# Fitting a nanobody to the helices of FlgN

How do you hold on to a row of helices where oily side chains lie right beside charged and polar ones? Covering a leucine sheds water favorably, but covering a glutamate is costly unless something replaces its water. That is our problem on the flagellar protein FlgN from Spirochaetia. Nothing here is measured: a model predicts every structure and every effect on binding.

Here is the target: MVLELYPMGETMIFPALEKTLREQSRLVKDALTLEKDKGRAIAEANGKKLTELSGRLEGIVSAMEKAEKERIESCRRLQKQRPDLFDVKSDMRASDLMHALDLLEDQGVPVEQERDLLSLLMLDLRKLQTLNQENQNSLERASANLNSVLEQASGKDKMYHPAGKDKRKADGPSLILNATV

And here is our starting nanobody: QVQLVESGGGLVQPGGSLRLSCAASGFIFNFWSMNWVRQPPGKGLEWVSDISPSGKNYTYADSVEGRFTIIRDNDKKMVYLQMTSLKTEDTAVYYCARGLLYSWMFSGDIPFNYEGQGTQVTVSS

Backbone model:
């Protein structure tokens, strides 16, 4: 019943959505790799590497934003074709999409591949959020320790003098202080 | 201890404006990207906007782009959200959060930590 609509008049509904989900999954896996490398750079106090990794990660985040817009647009097209699958005011959250897949499965549509892809993507995104939070906490601890050491060394004279500048000036801050989290 | 204190919410008519404030303390503010996120009634958290540590880079959710402006003042350790042309769907509790890069995915379905109590914005005629 629903399978006949899917292969013929609606052949691109799942392929377009699947393509955006696979692109997001690829980008999330790339981001996971960079966040793991970032964690090591923080632990090693390697500010040059940390700056490099943060720049690459910003590029991936920009691509992820574009992919998210494309996913939402694909879901809106599906909603127009199948208004029974989504609330009119759906924000296209993962739960909304899972519910739509549940409805399609009840109608006999084989959605296991799409469900598995979405579930894995959500798992990876949660891992990414957790790892990012761990990196933020590690950087906060490293930066607080550095600041405390500089204050104990009489504030204005630092036992560490990157490029001979005062730590409180905006010019040439320490590698840790320049890190973007 | 880390503190983020949101303020400036209230009741406003559609088309109105509000400016939310977030006062930060207990951490080195300039290290952190800052975000506004919101929780509409009966819904999960929704990312609204972020701003880089320097303030030079910022982004917005499609639903608020062109209407909301995120601003930071690193000297005062403040983040602001200037909201204009408010709609009933902007009704939510608004939180500021630091360093959350990924909370916007799937319209905010990704859990994130927030550290303040938030400020209520209600847009109603």
């Amino acid at each position: 019943m629903v399978l006949e609509l899917y292969p013929m008049g609606e052949t691109m509904i799942f392929p377009a959505l699947e393509k955006t989900l696979r692109e997001q999954s690829r980008l999330v896996k790339d981001a996971l790799t960079l966040e793991k490398d970032k964690g090591r750079a923080i632990a090693e106090a390697n500010g040059k590497k940390l700056t490099e990794l943060s720049g690459r990660l910003e590029g991936i985040v920009s691509a992820m934003e574009k992919a998210e817009k494309e996913r939402i647009e694909s879901c809106r097209r599906l909603q127009k074709q199948r208004p029974d699958l989504f609330d009119v005011k759906s924000d296209m959250r993962a739960s909304d999409l899972m519910h739509a897949l549940d409805l399609l499965e009840d109608q006999g549509v084989p959605v296991e591949q799409e469900r598995d892809l979405l579930s894995l993507l959500m798992l990876d995104l949660r891992k990414l959020q957790t790892l990012n939070q761990e990196n933020q906490n590690s950087l906060e601890r490293a930066s607080a320790n550095l600041n405390s050491v500089l204050e104990q060394a009489s504030g204005k004279d630092k036992m560490y003098h990157p490029a001979g500048k005062d730590k409180r000036k905006a010019d040439g801050p320490s590698l840790i202080l320049n890190a973007t989290v | 201890q880390v503190q983020l204190v949101e303020s400036g919410g209230g009741l406003v008519q559609p088309g109105g404006s509000l400016r939310l404030s977030c006062a930060a303390s207990g951490f080195i503010f300039n290290f952190w990207s800052m975000n506004w996120v919101r929780q509409p009634p009966g819904k999960g958290l929704e990312w609204v906007s972020d701003i880089s540590p320097s303030g030079k880079n910022y982004t917005y959710a499609d639903s608020v782009e062109g209407r909301f402006t995120i601003i930071r003042d690193n000297d005062k350790k403040m983040v602001y959200l200037q909201m204009t042309s408010l709609k009933t769907e902007d009704t939510a509790v608004y939180y500021c959060a630091r360093g959350l890069l990924y909370s916007w995915m799937f319209s905010g379905d990704i859990p994130f930590n927030y550290e303040g109590q938030g400020t209520q914005v209600t847009v109603s005629s």

Numbering is sequential along each chain and follows no antibody scheme. Substitutions are always in the binder, and each mutant is built on the running best, which changes only when a mutant beats it.

## 1. M105F + F106P

M105 touches target Q24, M64 and L125, while F106 nestles among target residues including A94, L118, L121 and M122. Relative to the running best, the pair is predicted to bind about the same. The pose shifts, and both new residues rest only on target L125. Fresh contacts with target L50 and E58 may offset the losses.

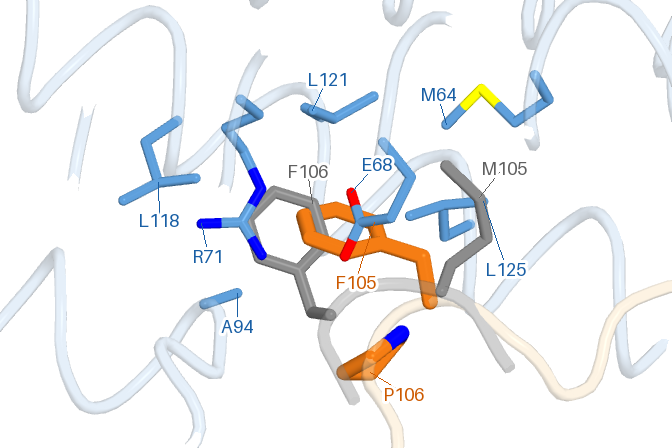
M105F + F106P near target M64, L118 and L125, with old side chains gray, new ones orange and target residues blue. In every panel, a dashed line is a polar contact in that particular model; some don't hold up in repeat predictions, and the text doesn't count them.

## 2. F31Y + D109I

F31 lies against target S143, I176 and L177, and D109 forms a salt bridge with target R93. Under these substitutions, predicted affinity holds roughly steady. The binder sits differently, with Y31 on target L50 and L139 and I109 on target K169, so we learn little about the original bridge's worth.

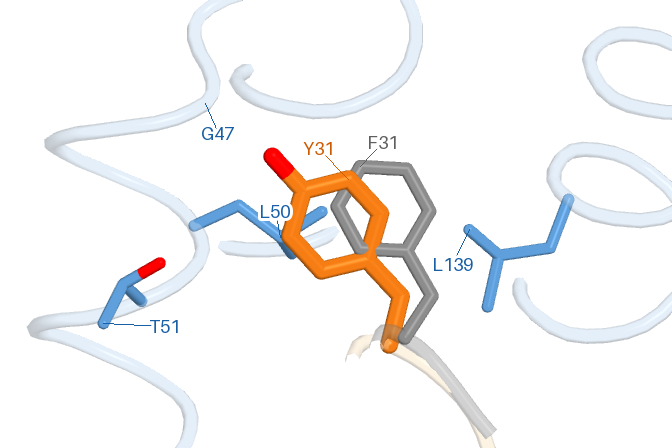
F31Y near target L50, T51 and L139, with the old binder overlaid on the new pose.

## 3. F27Y + S107N

F27 only grazes target E140, and S107 hydrogen-bonds to target D91 and R93. Modelled binding stays about level with the running best. Y27 remains peripheral, and N107 keeps the bond to the backbone of target D91, which may be why little changes.

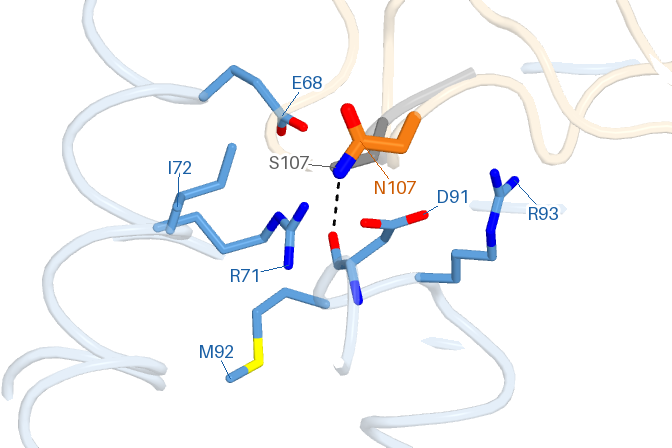
S107N beside target D91, M92 and R93.

## 4. L101Q

L101 makes glancing contact with target E35 and N132. L101Q yields a binder predicted to grip more firmly, and we carry it forward. The glutamine leans on target V61, while binder F106 leaves target L21. That small exchange doesn't really explain the gain.

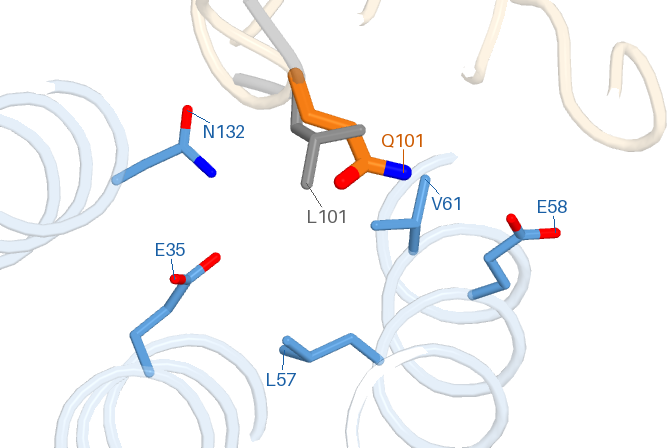
L101Q among target E35, V61 and N132.

## 5. N57D + F106Y

N57 hydrogen-bonds to target S62, and F106 occupies the pocket lined by target L118, L121 and M122. If I had to sum up the prediction in a word, it'd be worse. No reliable pose emerges. A hydroxyl in an oily pocket could be costly, as could an acid near target E58, but we can't separate them.

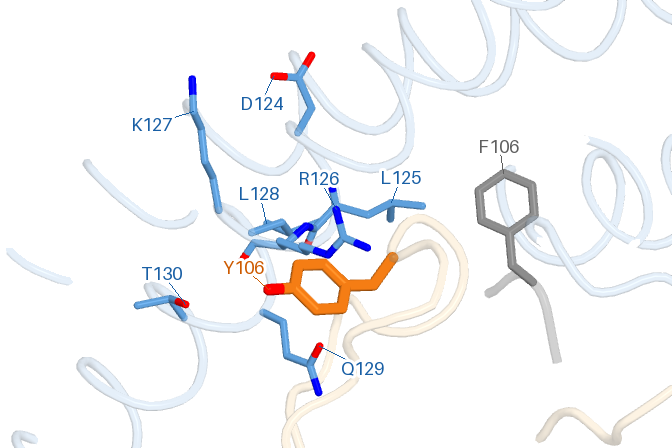
F106Y overlaid on the earlier design's pose, with target D124 through T130.

## 6. S107G

S107 bonds to the backbone of target D91, and its own backbone bonds to target R93. Relative to the running best, S107G is predicted to bind worse. The binder can't be placed with confidence. My inference is that glycine gives up a side-chain hydrogen bond and loosens the loop.

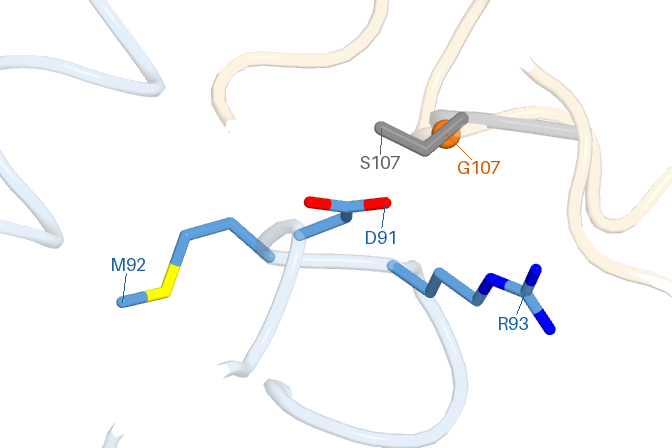
S107G with target D91, M92 and R93.

## 7. W32H + S54H

W32 covers target Q136 and hydrogen-bonds to target E140, while binder S54 just brushes target E58. Under this pair, computed affinity goes down. The pose is too uncertain to give contacts, and neither histidine can be blamed alone.

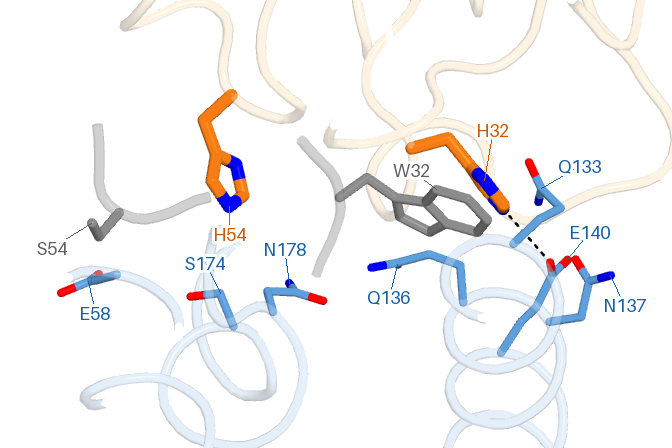
W32H + S54H with target E58, Q136 and E140.

## 8. L100N

L100 rests on target Q129 and Q133. With asparagine there, predicted binding improves, giving us a new running best. N100 touches target Q129 and N132, the backbone of binder Q101 gains a bond to that same N132, and binder Y102 reaches target A31. Perhaps this particular version of the loop settles more snugly.

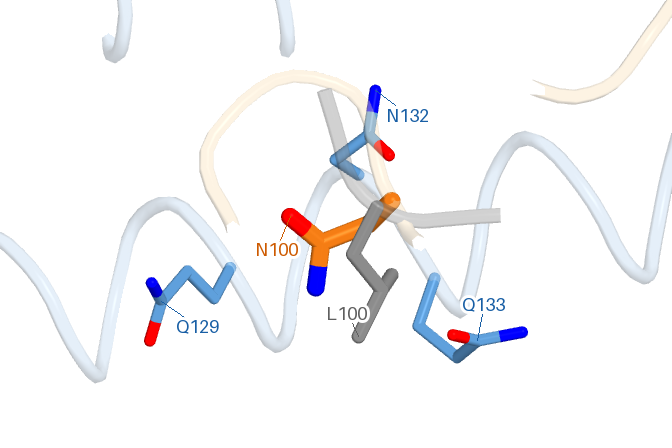
L100N against target Q129, N132 and Q133.

## 9. Q101L + Y102F

Q101 contacts target V61 and N132. Y102 sits among target A31, V61, M64 and L128 and hydrogen-bonds to target E35. The pair yields a binder expected to hold on more firmly, so both substitutions stay.

F102 loses the bond to E35 but adds target V28 and L125. L101 meets target E35, L128 and N132, and its backbone bonds to target Q129 and N132. More nonpolar packing plausibly outweighs the lost hydrogen bond, though the credit belongs to the pair.

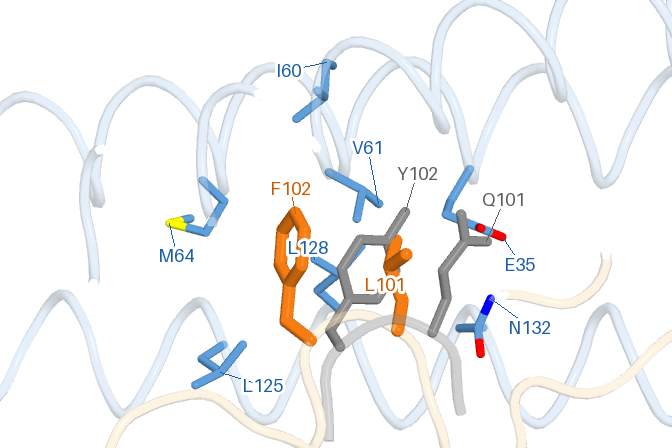
Q101L + Y102F among target E35, M64, L125 and L128.

## 10. W32Q

W32 now lies on target Q133 and Q136 and bonds to target E140. In a word, the predicted effect is neutral. Q32 scarcely reaches target Q136, but binder F31 picks up target L50, and binder S54 bonds to target E58. These gains may compensate for the missing ring. The running best keeps its tryptophan.

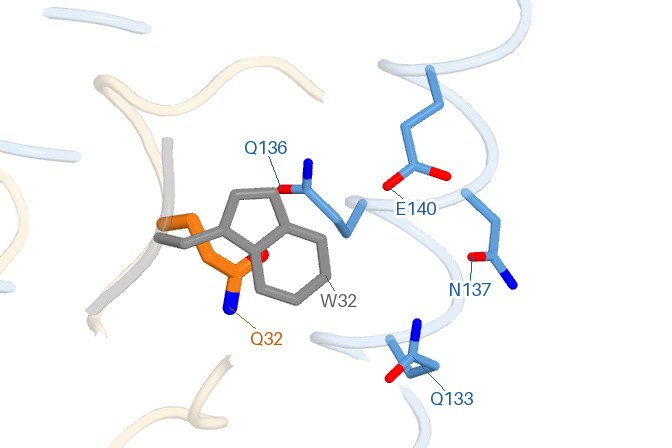
W32Q beside target Q133, Q136 and E140.

## 11. W32Q + N100L

We start again from W32 on target Q133, Q136 and E140, with N100 on target Q129. Relative to the running best, this pair is predicted to bind better, and we adopt it. Q32 hydrogen-bonds to target Q136, L100 spans target Q129, N132 and Q133, and binder R98 forms a salt bridge with target E140.

Since W32Q alone is neutral, leucine appears to make the difference here. Yet asparagine wins in mutant 8, where binder positions 32, 101 and 102 differ. The preference at position 100 seems to depend on its company.

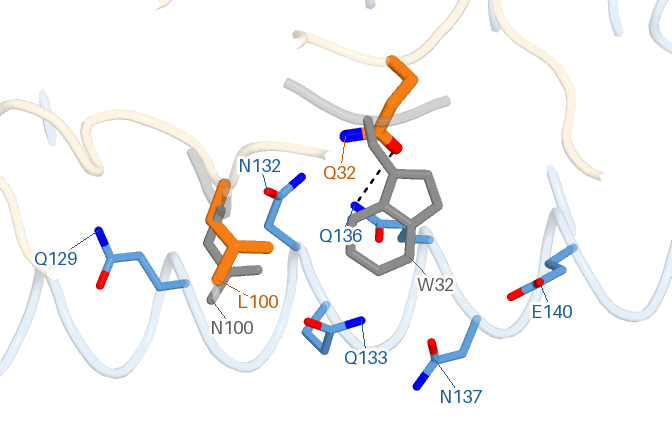
W32Q + N100L along target Q129, N132, Q133 and Q136.

## 12. Q32E + W104F

Q32 bonds to target Q136, and W104 lies across target M64, E65 and E68. Under these substitutions, modelled affinity falls. F104 keeps those partners and adds target V61, but the pose shifts, with E32 close to target E140 and binder D50 close to target E65. Repulsion between acids is a plausible cause, although the smaller ring may also matter.

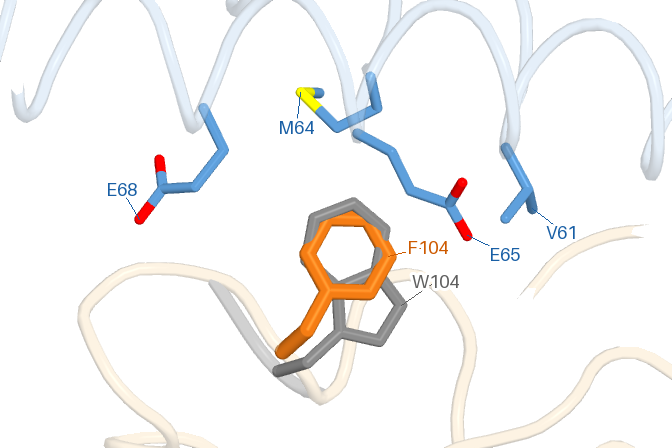
W104F against target V61, M64, E65 and E68.

## 13. S107N

S107 still bonds to the backbone of target D91. With asparagine, computed binding holds about steady versus the running best. N107 touches D91 without the hydrogen bond, so that bond looks dispensable. Glycine's earlier trouble may owe more to flexibility or lost contact.

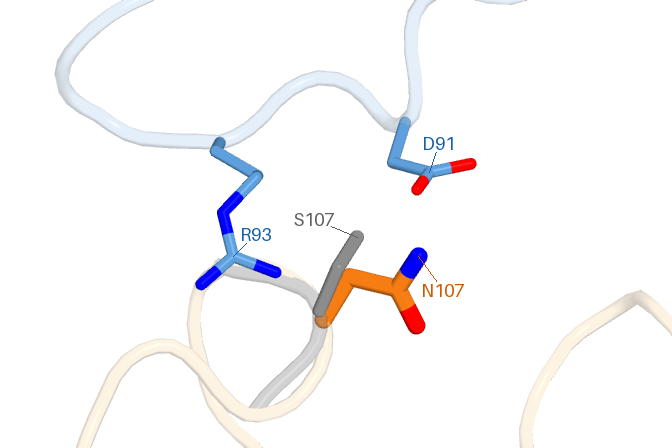
S107N near target D91 and R93.

## 14. S52K + T59Y

S52 hydrogen-bonds to target E58, and T59 touches target E65. This pair yields a binder predicted to grip far less firmly. K52 makes a salt bridge with target E65 and Y59 meets target K69, but binder N57 loses target E58, V61 and S62, and binder D50 nears target E65. The bulkier residues probably disrupt a close polar fit that one new bridge can't replace.

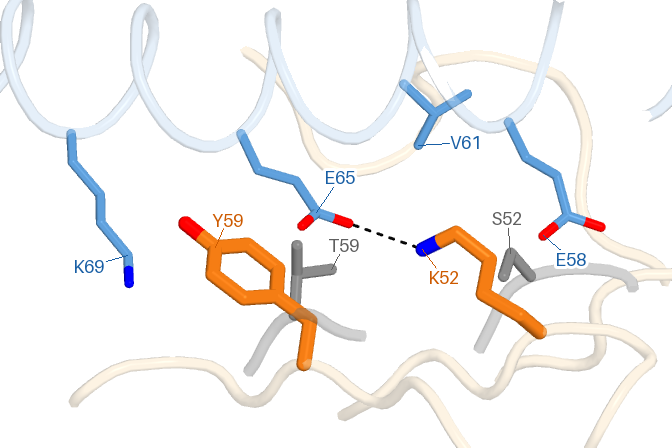
S52K + T59Y with target E58, V61, E65 and K69.

## 15. S54Y

Binder S54 bonds to target E58 through both backbone and side chain. My one-word summary of this prediction is worse. Tyrosine keeps the backbone bond and lies against E58, but the side-chain bond disappears. Serine's short reach presumably puts its hydroxyl where the carboxylate can use it.

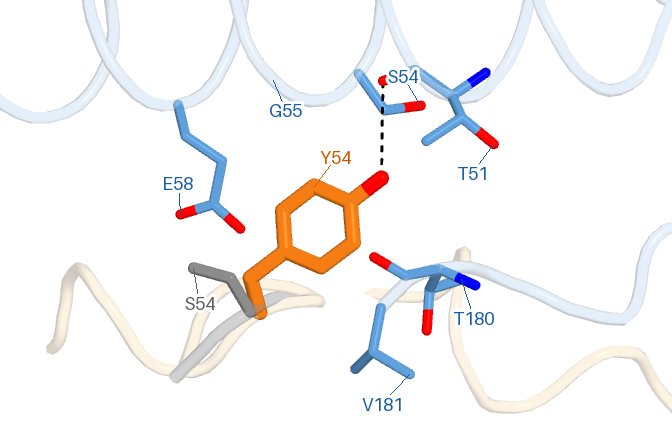
Binder S54Y near target T51, S54 and E58.

## 16. G26K + D109V

G26 hardly contacts target E140, and D109 pairs with target R93. Under these substitutions, predicted affinity drops sharply. Neither new residue finds a lasting partner, and binder F102, M105 and F106 each lose a contact. Breaking the salt bridge may unsettle the loop in this pose, but G26K could contribute, and mutant 2 tolerates losing the bridge in a different pose.

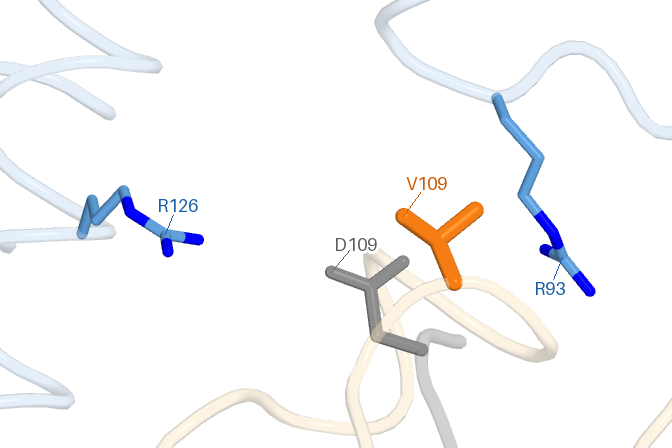
D109V with target R93 and R126.

## What this target wants

The overall best is mutant 11, predicted to bind far better than the start. Positions 100 and 101 have both returned to leucine, so its net substitutions are W32Q + Y102F.

Here is its sequence: QVQLVESGGGLVQPGGSLRLSCAASGFIFNFQSMNWVRQPPGKGLEWVSDISPSGKNYTYADSVEGRFTIIRDNDKKMVYLQMTSLKTEDTAVYYCARGLLFSWMFSGDIPFNYEGQGTQVTVSS

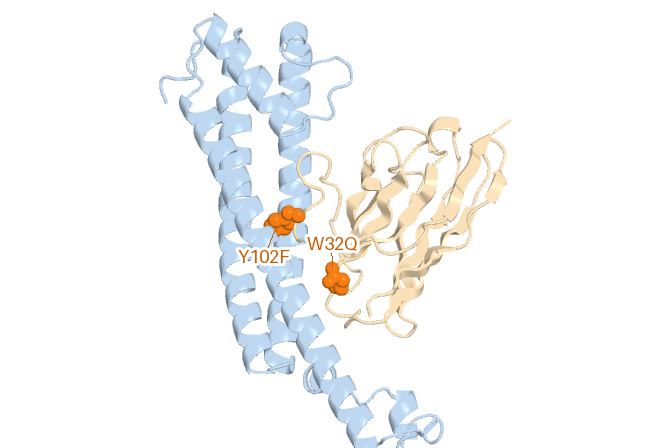
The final complex, with the target pale blue, the binder pale orange and the W32Q + Y102F side chains as orange spheres.

The predictions favor a hydrophobic center. Binder F102, W104 and M105 surround target M64, and binder F106 reaches target L118, L121 and M122. Leucines at binder positions 100 and 101 suit this final loop, though amides do well in other backgrounds.

Around that center, they favor compact polar partners: binder Q32 for target Q136, binder S52, S54 and N57 for target E58, and serine or asparagine at binder 107 for target D91. Opposite charges complete the fit, with binder R98 facing target E140 and binder D109 facing target R93.

They disfavor glycine at binder 107 and tyrosine at binder 54. With less certainty, because the substitutions come in pairs, they also argue against bulk at binder 52 and 59, a hydroxyl on binder F106, new acids near the target's glutamates, and giving up the bridge to target R93.